# Antibody Fv mutations against the repressor YtrA

The target is the HTH-type transcriptional repressor YtrA from Vibrionaceae.

Target sequence: MKIVIDPQDPSPKFKQLMTQIQRKIVAGTLIPGEKLTSVRKLAVELNINPMTISRCYQSMEEDGWLERKRGVGMIVARQGLQGRMENRFEFIEPRLKALIDDAREVGYSKSEVMALVMQYWED

Starting Fv, with heavy chain (HC) and light chain (LC) each numbered sequentially: VH: QVQLVQSGAEVKKPGASVKVSCKASGYNFLASIINWMRQAPGQGLEWMGWILVADEETKYADKFQGRVTFTLDTSISTAYMELSRLRSDDTAVYYCARNTLKSSQLDYWGQGTLVTVSS VL: DVVMTQSPLSLPVTLGQPASISCRSSQSVLGAKGNNFLHWYLQKPGQSPQLLIYKASNRASGVPDRFSGSGSGTDFTLKISRVEAEDVGVYYCMQDFDVPTTFGQGTKLEIK

This is the structural model for those sequences.
């Protein structure tokens, strides 16, 4: 599991870790039932406090992103096909709305935003 | 107001194919999924599959894999279900229903299309 | 496949009395975020199905508050607090947690 913590990012390390794991789950690069890197191993790899990782995993378990599996550790929660599709929408919808609101505020037209979407989608 | 309007009843012989249409209105068709169900006379509901309108990705129930095809004409907001190599036990009312990209429940249903297969 | 089992299959009810319908799934339909992928539909005589309850307990738009849903995981209940004549029809539970989507057998509600 590849995670990059940016010390220059004003977001807390807990939030950076959580967001990156959520993105990997939504994108399907971490699949349901896949085992996450252990707290101890990830703390060594990222050179961060194991408590930060433990709290992140626990919060994600409480929110239904992860499950504890006896004899295995922390795994990506089972969500079913419809659950994965709804999680993907829930992740992207607020970001999309914020983009549209900001674009309108600074004077972009719908046609201009659509053109930029087409351009950057191809990157 | 969301509406799904299906094509009229059809009578077919065994071995033929049928194509049922489902015309959507009152919502953003591209941001939805069209599901197909059927109901044999006096029986319960059976899911046949869905099509994701934005990219035409399909999922078919195993029972129908190889005999059913879902297609779209987005220029007229219409979904199609074609069932081939018809048998007498394919006699049923066929329904389309939609869900949105946000939530999976089937909140609007077409009126149904009776397909009768008889020799 | 997730098998959905409804009980009872036939439900005669006196007007104005409560009714209760059970639905059990052969596997949990509880998603990781706490949503139950279990929905209730009513098919009135001669009509297409209509959504009553989604995600176990949420009433669909326009559905009277005498309808309520409850349960989680594998055991679900639809309740009608006071049955009215327009409630006659066949009630189906449906799961869409896993493919294939599956329906219960239906519960026929009749006025006795």
């Amino acid at each position: 599991m590849k995670i990059v913590i940016d010390p220059q990012d004003p977001s807390p390390k807990f939030k950076q870790l959580m967001t990156q794991i959520q993105r990997k789950i939504v994108a399907g690069t971490l699949i349901p039932g896949e085992k996450l890197t252990s707290v101890r191993k990830l703390a060594v790899e990222l050179n961060i406090n194991p408590m930060t990782i433990s709290r992140c995993y626990q919060s994600m378990e409480e929110d239904g992103w992860l499950e504890r599996k006896r004899g295995v550790g922390m795994i990506v929660a089972r969500q079913g096909l419809q659950g994965r599709m709804e999680n993907r929408f829930e992740f992207i919808e607020p970001r999309l709305k914020a983009l549209i609101d900001d674009a309108r505020e600074v004077g972009y037209s719908k046609s201009e935003v659509m053109a930029l979407v087409m351009q950057y989608w191809e990157d | 107001q969301v509406q799904l309007v299906q094509s009229g009843a059809e009578v077919k012989k065994p071995g033929a194919s049928v194509k049922v249409s489902c015309k959507a209105s009152g919502y953003n068709f591209l941001a939805s999924i069209i599901n197909w169900m059927r109901q044999a006379p006096g029986q319960g509901l059976e899911w046949m599959g869905w099509i994701l309108v934005a990219d035409e990705e399909t999922k078919y129930a195993d029972k129908f894999q190889g005999r059913v095809t879902f297609t779209l004409d987005t220029s007229i907001s219409t979904a199609y279900m074609e069932l081939s190599r018809l048998r007498s036990d394919d006699t049923a009312v066929y329904y389309c229903a939609r869900n949105t990209l946000k939530s999976s429940q089937l909140d609007y249903w077409g009126q149904g299309t009776l397909v009768t297969v008889s020799s | 496949d997730v098998v959905m089992t409804q009980s009872p299959l036939s439900l005669p009810v006196t007007l104005g009395q409560p009714a209760s319908i059970s639905c059990r799934s052969s596997q949990s339909v509880l998603g990781a975020k706490g949503n139950n992928f279990l929905h209730w539909y009513l098919q009135k005589p001669g009509q297409s199905p209509q959504l009553l309850i989604y995600k176990a307990s949420n009433r669909a738009s326009g559905v009277p508050d005498r309808f309520s849903g409850s349960g989680s995981g594998t055991d679900f209940t639809l309740k009608i607090s006071r049955v009215e004549a327009e409630d006659v029809g066949v009630y189906y539970c449906m799961q869409d947690f896993d493919v294939p989507t599956t329906f219960g057998q239906g519960t026929k509600l009749e006025i006795k």

Every structure and effect on binding described here comes from computation, not experiment.

## LC N35R

The starting Fv is the first reference. Its LC N35, in CDR-L1, makes no consistent contact with the target. Does N35R sacrifice predicted binding strength?

Result: No, predicted strength improves, and this design becomes the reference. LC R35 forms salt bridges with target E86 and E90 and a hydrogen bond to N87, while LC K33 gains a backbone hydrogen bond with target D63. The long, positive side chain probably reaches helical acidic residues that asparagine cannot.

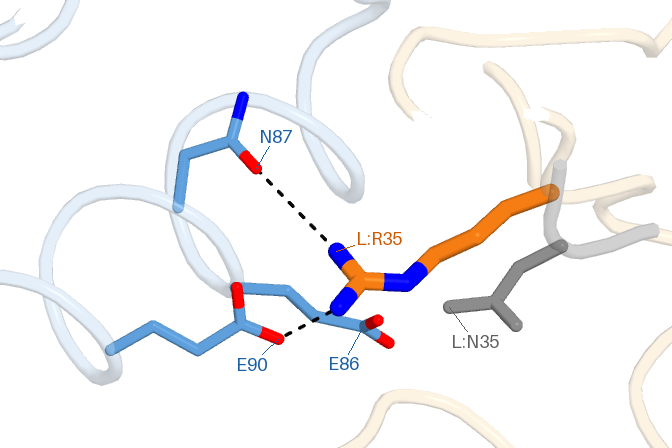
LC N35R with target E86, N87 and E90, showing the old side chain in gray, the new one in orange and target residues in blue. Here and below, any dashes link polar atoms that lie close in one sampled model; the description keeps to bonds found in a majority of the models.

## HC K102D

HC K102, in CDR-H3, rests against target F89. What is the impact of K102D on binding strength?

Result: Predicted strength decreases sharply, and the reference stays. The complex cannot be modelled reliably, so the new contacts are unknown. Aspartate may be too short to cover target F89 and may be repelled by nearby E93.

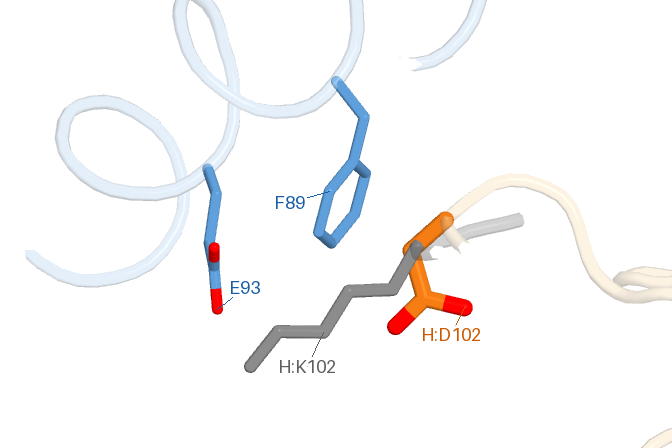
HC K102D with target F89 and E93.

## LC F97V

LC F97, in CDR-L3, lies along the target loop at R78, Q79 and G80 and shares a backbone hydrogen bond with L81. Would F97V be preferred over the reference for engaging the target?

Result: No, the reference is predicted to bind better. LC V97 makes only a backbone hydrogen bond with target G80. HC I33 picks up target M85, but LC R35 loses its bond to target N87. Valine seems too small to replace the ring's broad contact with the loop.

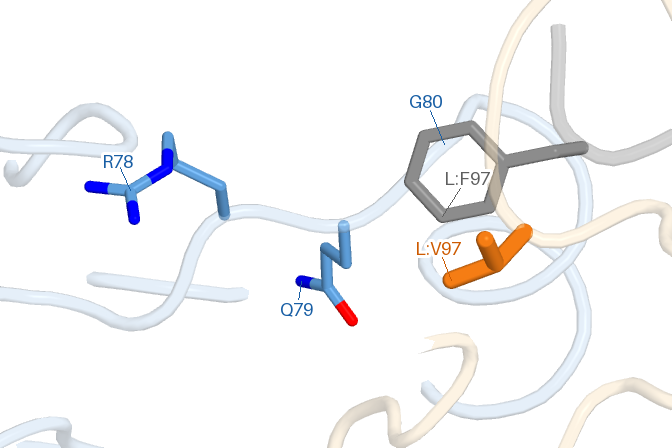
LC F97V with target R78, Q79 and G80.

## HC S104N

HC S104, in CDR-H3, touches target Q82 and hydrogen-bonds to E86 through both backbone and side chain. If S104N is introduced, is binding predicted to drop?

Result: Yes, it is predicted to drop steeply, so serine stays. No dependable bound arrangement emerges. Plausibly, the larger amide cannot fit where the small hydroxyl meets target E86.

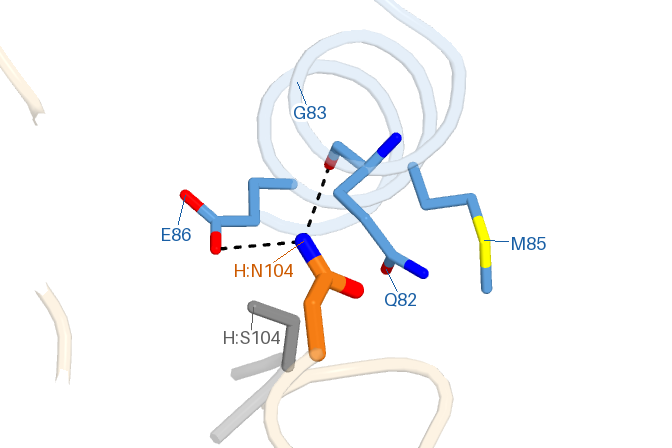
HC S104N with target Q82, G83, M85 and E86.

## LC A32R

LC A32, in CDR-L1, only grazes target G64, Q79 and N87. Is A32R likely to strengthen binding?

Result: No, it is predicted to be neutral and is not kept. LC R32 forms salt bridges with target D63 and E90, lies against G64, W65 and N87, and hydrogen-bonds to N87. LC V99 also settles onto target L81. However, LC K33 loses its contact with target W65, and LC R35 its bond to target N87, so gains and losses may cancel.

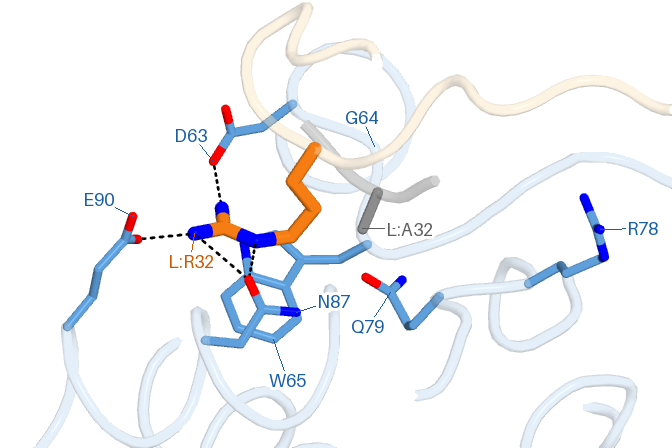
LC A32R with target D63, G64, W65, N87 and E90.

## LC D98Y

LC D98, in CDR-L3, has only faint contact with target G80 and L81. What is the verdict on D98Y?

Result: Detrimental to predicted binding, so aspartate stays. LC Y98 merely brushes target R78 and G80. LC F97 trades packing against target G80 for a backbone hydrogen bond, LC A32 gains contact with target G64, and LC K33 loses its backbone bond to target D63. The cost may come from these shifts or from removing a negative charge near target R78.

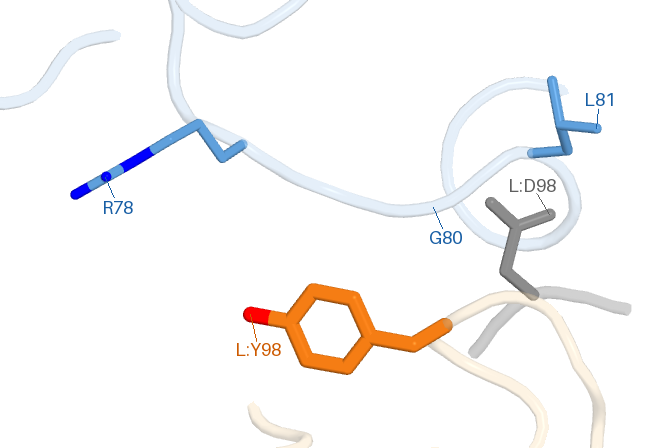
LC D98Y with target R78, G80 and L81.

## LC G34R

LC G34, in CDR-L1, has no lasting contact with the target. Does G34R give up binding strength?

Result: No, computed strength improves greatly, and this design, LC G34R + N35R, becomes the reference. LC R34 hydrogen-bonds to the backbone of target E62, and meets D63 through both packing and a backbone hydrogen bond. Positive charge probably suits this acidic end of a helix.

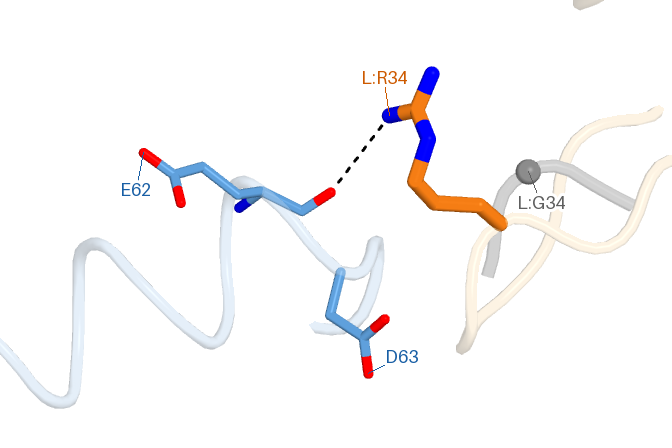
LC G34R with target E62 and D63.

## HC L101E

HC L101, in CDR-H3, sits against target F89. How does L101E affect binding strength?

Result: Predicted strength decreases, and leucine is retained. HC E101 touches target M85 and forms a salt bridge with R88, but leaves F89. The new ion pair apparently fails to repay the lost hydrophobic contact.

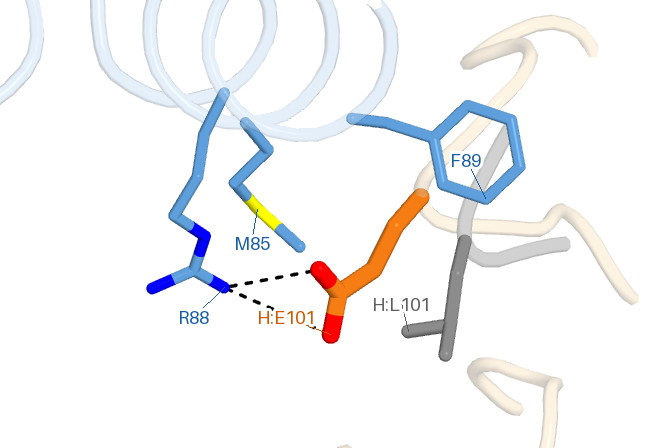
HC L101E with target M85, R88 and F89.

## HC S103T

HC S103, in CDR-H3, just skims target E86. Would the S103T design be preferred over the reference?

Result: No, neither is predicted to bind better, and the reference stands. HC T103 touches target E86 just as lightly, so the added methyl group seems to contribute little.

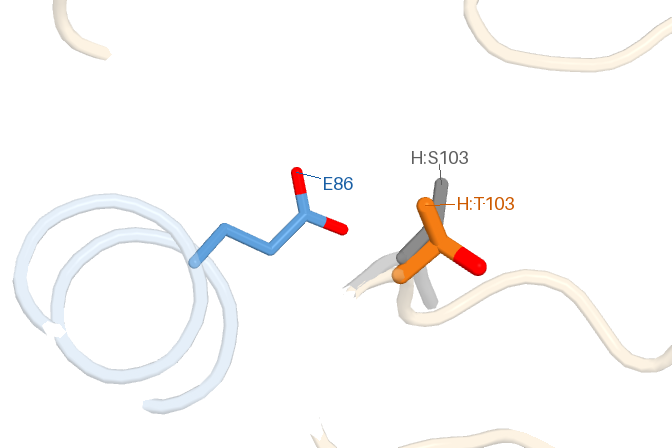
HC S103T with target E86.

## LC K55H

LC K55, in CDR-L2, forms a salt bridge with target E86. Assume K55H is introduced. Is binding expected to fall?

Result: No, it is predicted to stay level, and lysine remains. LC H55 hydrogen-bonds to target E86, which suggests that a polar partner can stand in for the charged one here.

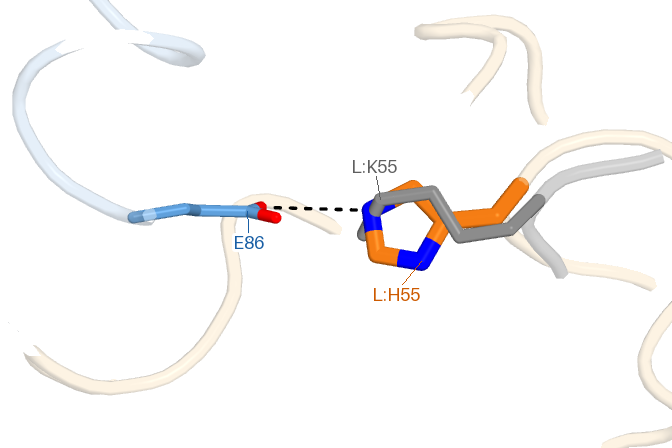
LC K55H with target E86.

## LC V99I

In the reference, LC V99 of CDR-L3 makes marginal contact with target L81. Is V99I likely to tighten binding?

Result: No, the prediction is neutral, and the mutation is not carried forward. LC I99 fits more closely against target L81, but the extra contact is perhaps too small to matter.

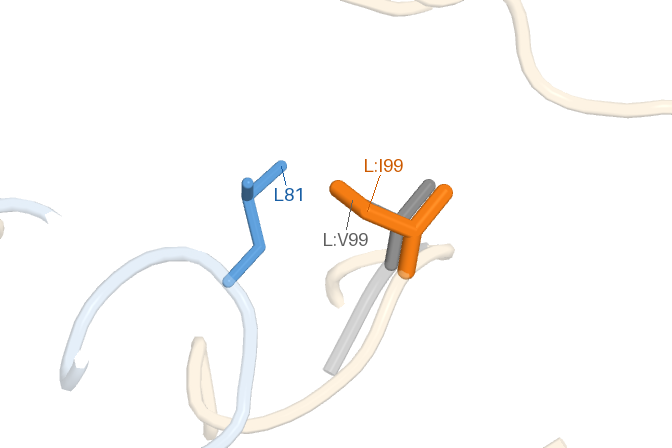
LC V99I with target L81.

## HC S103Y

HC S103 still has only its light contact with target E86. What is the verdict on S103Y?

Result: Neutral for predicted binding, leaving the reference unchanged. HC Y103 also only grazes target E86. As serine, threonine and tyrosine fare alike, this side chain probably does little at the interface.

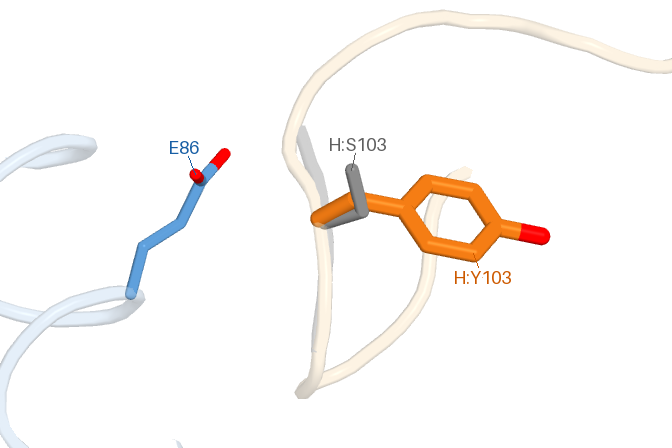
HC S103Y with target E86.

## LC F37Y

LC F37, in CDR-L1, lies against helical target residues Q82, G83 and E86. Does F37Y sacrifice binding strength?

Result: No, predicted strength is preserved, though without a gain the reference stays. LC Y37 keeps the packing and adds a hydrogen bond to target E86, while LC R35 loses its salt bridge to that residue. One polar contact appears to replace another.

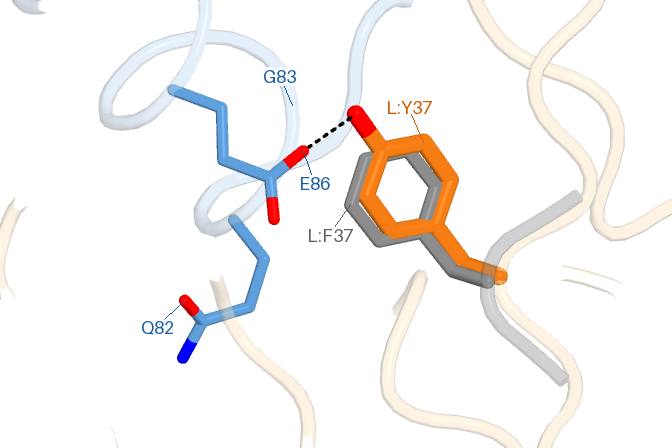
LC F37Y with target Q82, G83 and E86.

## LC R34K

LC R34 hydrogen-bonds to the backbone of target E62 and D63 and rests against D63. What does R34K do to binding strength?

Result: Predicted strength is essentially unaffected, and arginine stays. LC K34 only brushes target E62 and D63, so arginine's specific contacts do not explain its advantage over glycine. Positive charge near these acids, or simply a less flexible backbone, may matter more.

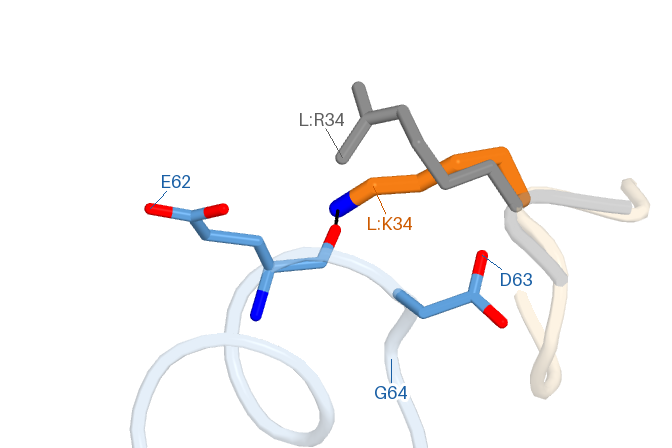
LC R34K with target E62, D63 and G64.

## The final design

The best design is LC G34R + N35R. It is predicted to bind far better than the starting Fv, and its interface is modelled with moderate confidence.

Final sequence: VH: QVQLVQSGAEVKKPGASVKVSCKASGYNFLASIINWMRQAPGQGLEWMGWILVADEETKYADKFQGRVTFTLDTSISTAYMELSRLRSDDTAVYYCARNTLKSSQLDYWGQGTLVTVSS VL: DVVMTQSPLSLPVTLGQPASISCRSSQSVLGAKRRNFLHWYLQKPGQSPQLLIYKASNRASGVPDRFSGSGSGTDFTLKISRVEAEDVGVYYCMQDFDVPTTFGQGTKLEIK

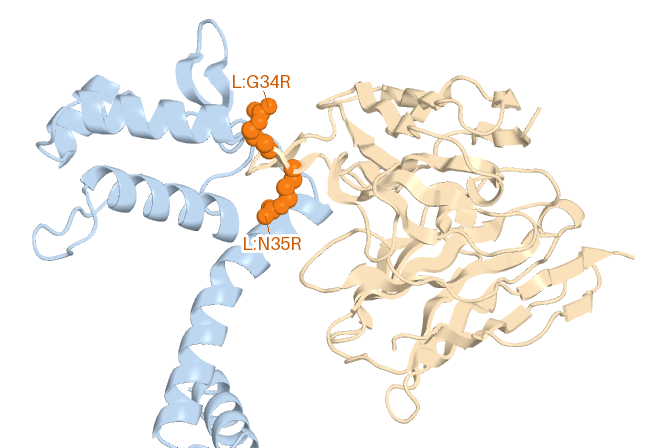
The whole final complex, with the target in pale blue, the binder in pale orange and the side chains of LC G34R + N35R as orange spheres.

## What YtrA wants from a binder

The predictions favor long, positive side chains in CDR-L1: arginine or lysine at LC 34 beside target E62 and D63, and arginine at LC 35 facing target E86 and E90. They also favor an aromatic ring at LC 97 along the target's R78 to G80 loop, and aspartate over tyrosine at LC 98, which pairs with target R78 in the final model. In CDR-H3, they favor hydrophobic HC L101 and long, positive HC K102 against target F89, the lysine also reaching target E93 in the final model, and small, polar HC S104 at target E86.

Near target E86, LC 37 accepts phenylalanine or tyrosine, LC 55 accepts lysine or histidine, and HC 103 tolerates added bulk. Extra contacts from LC 32 or LC 99 bring no predicted gain. The predictions argue against acidic residues at HC 101 and especially HC 102, a larger amide at HC 104, and shrinking LC 97 to valine.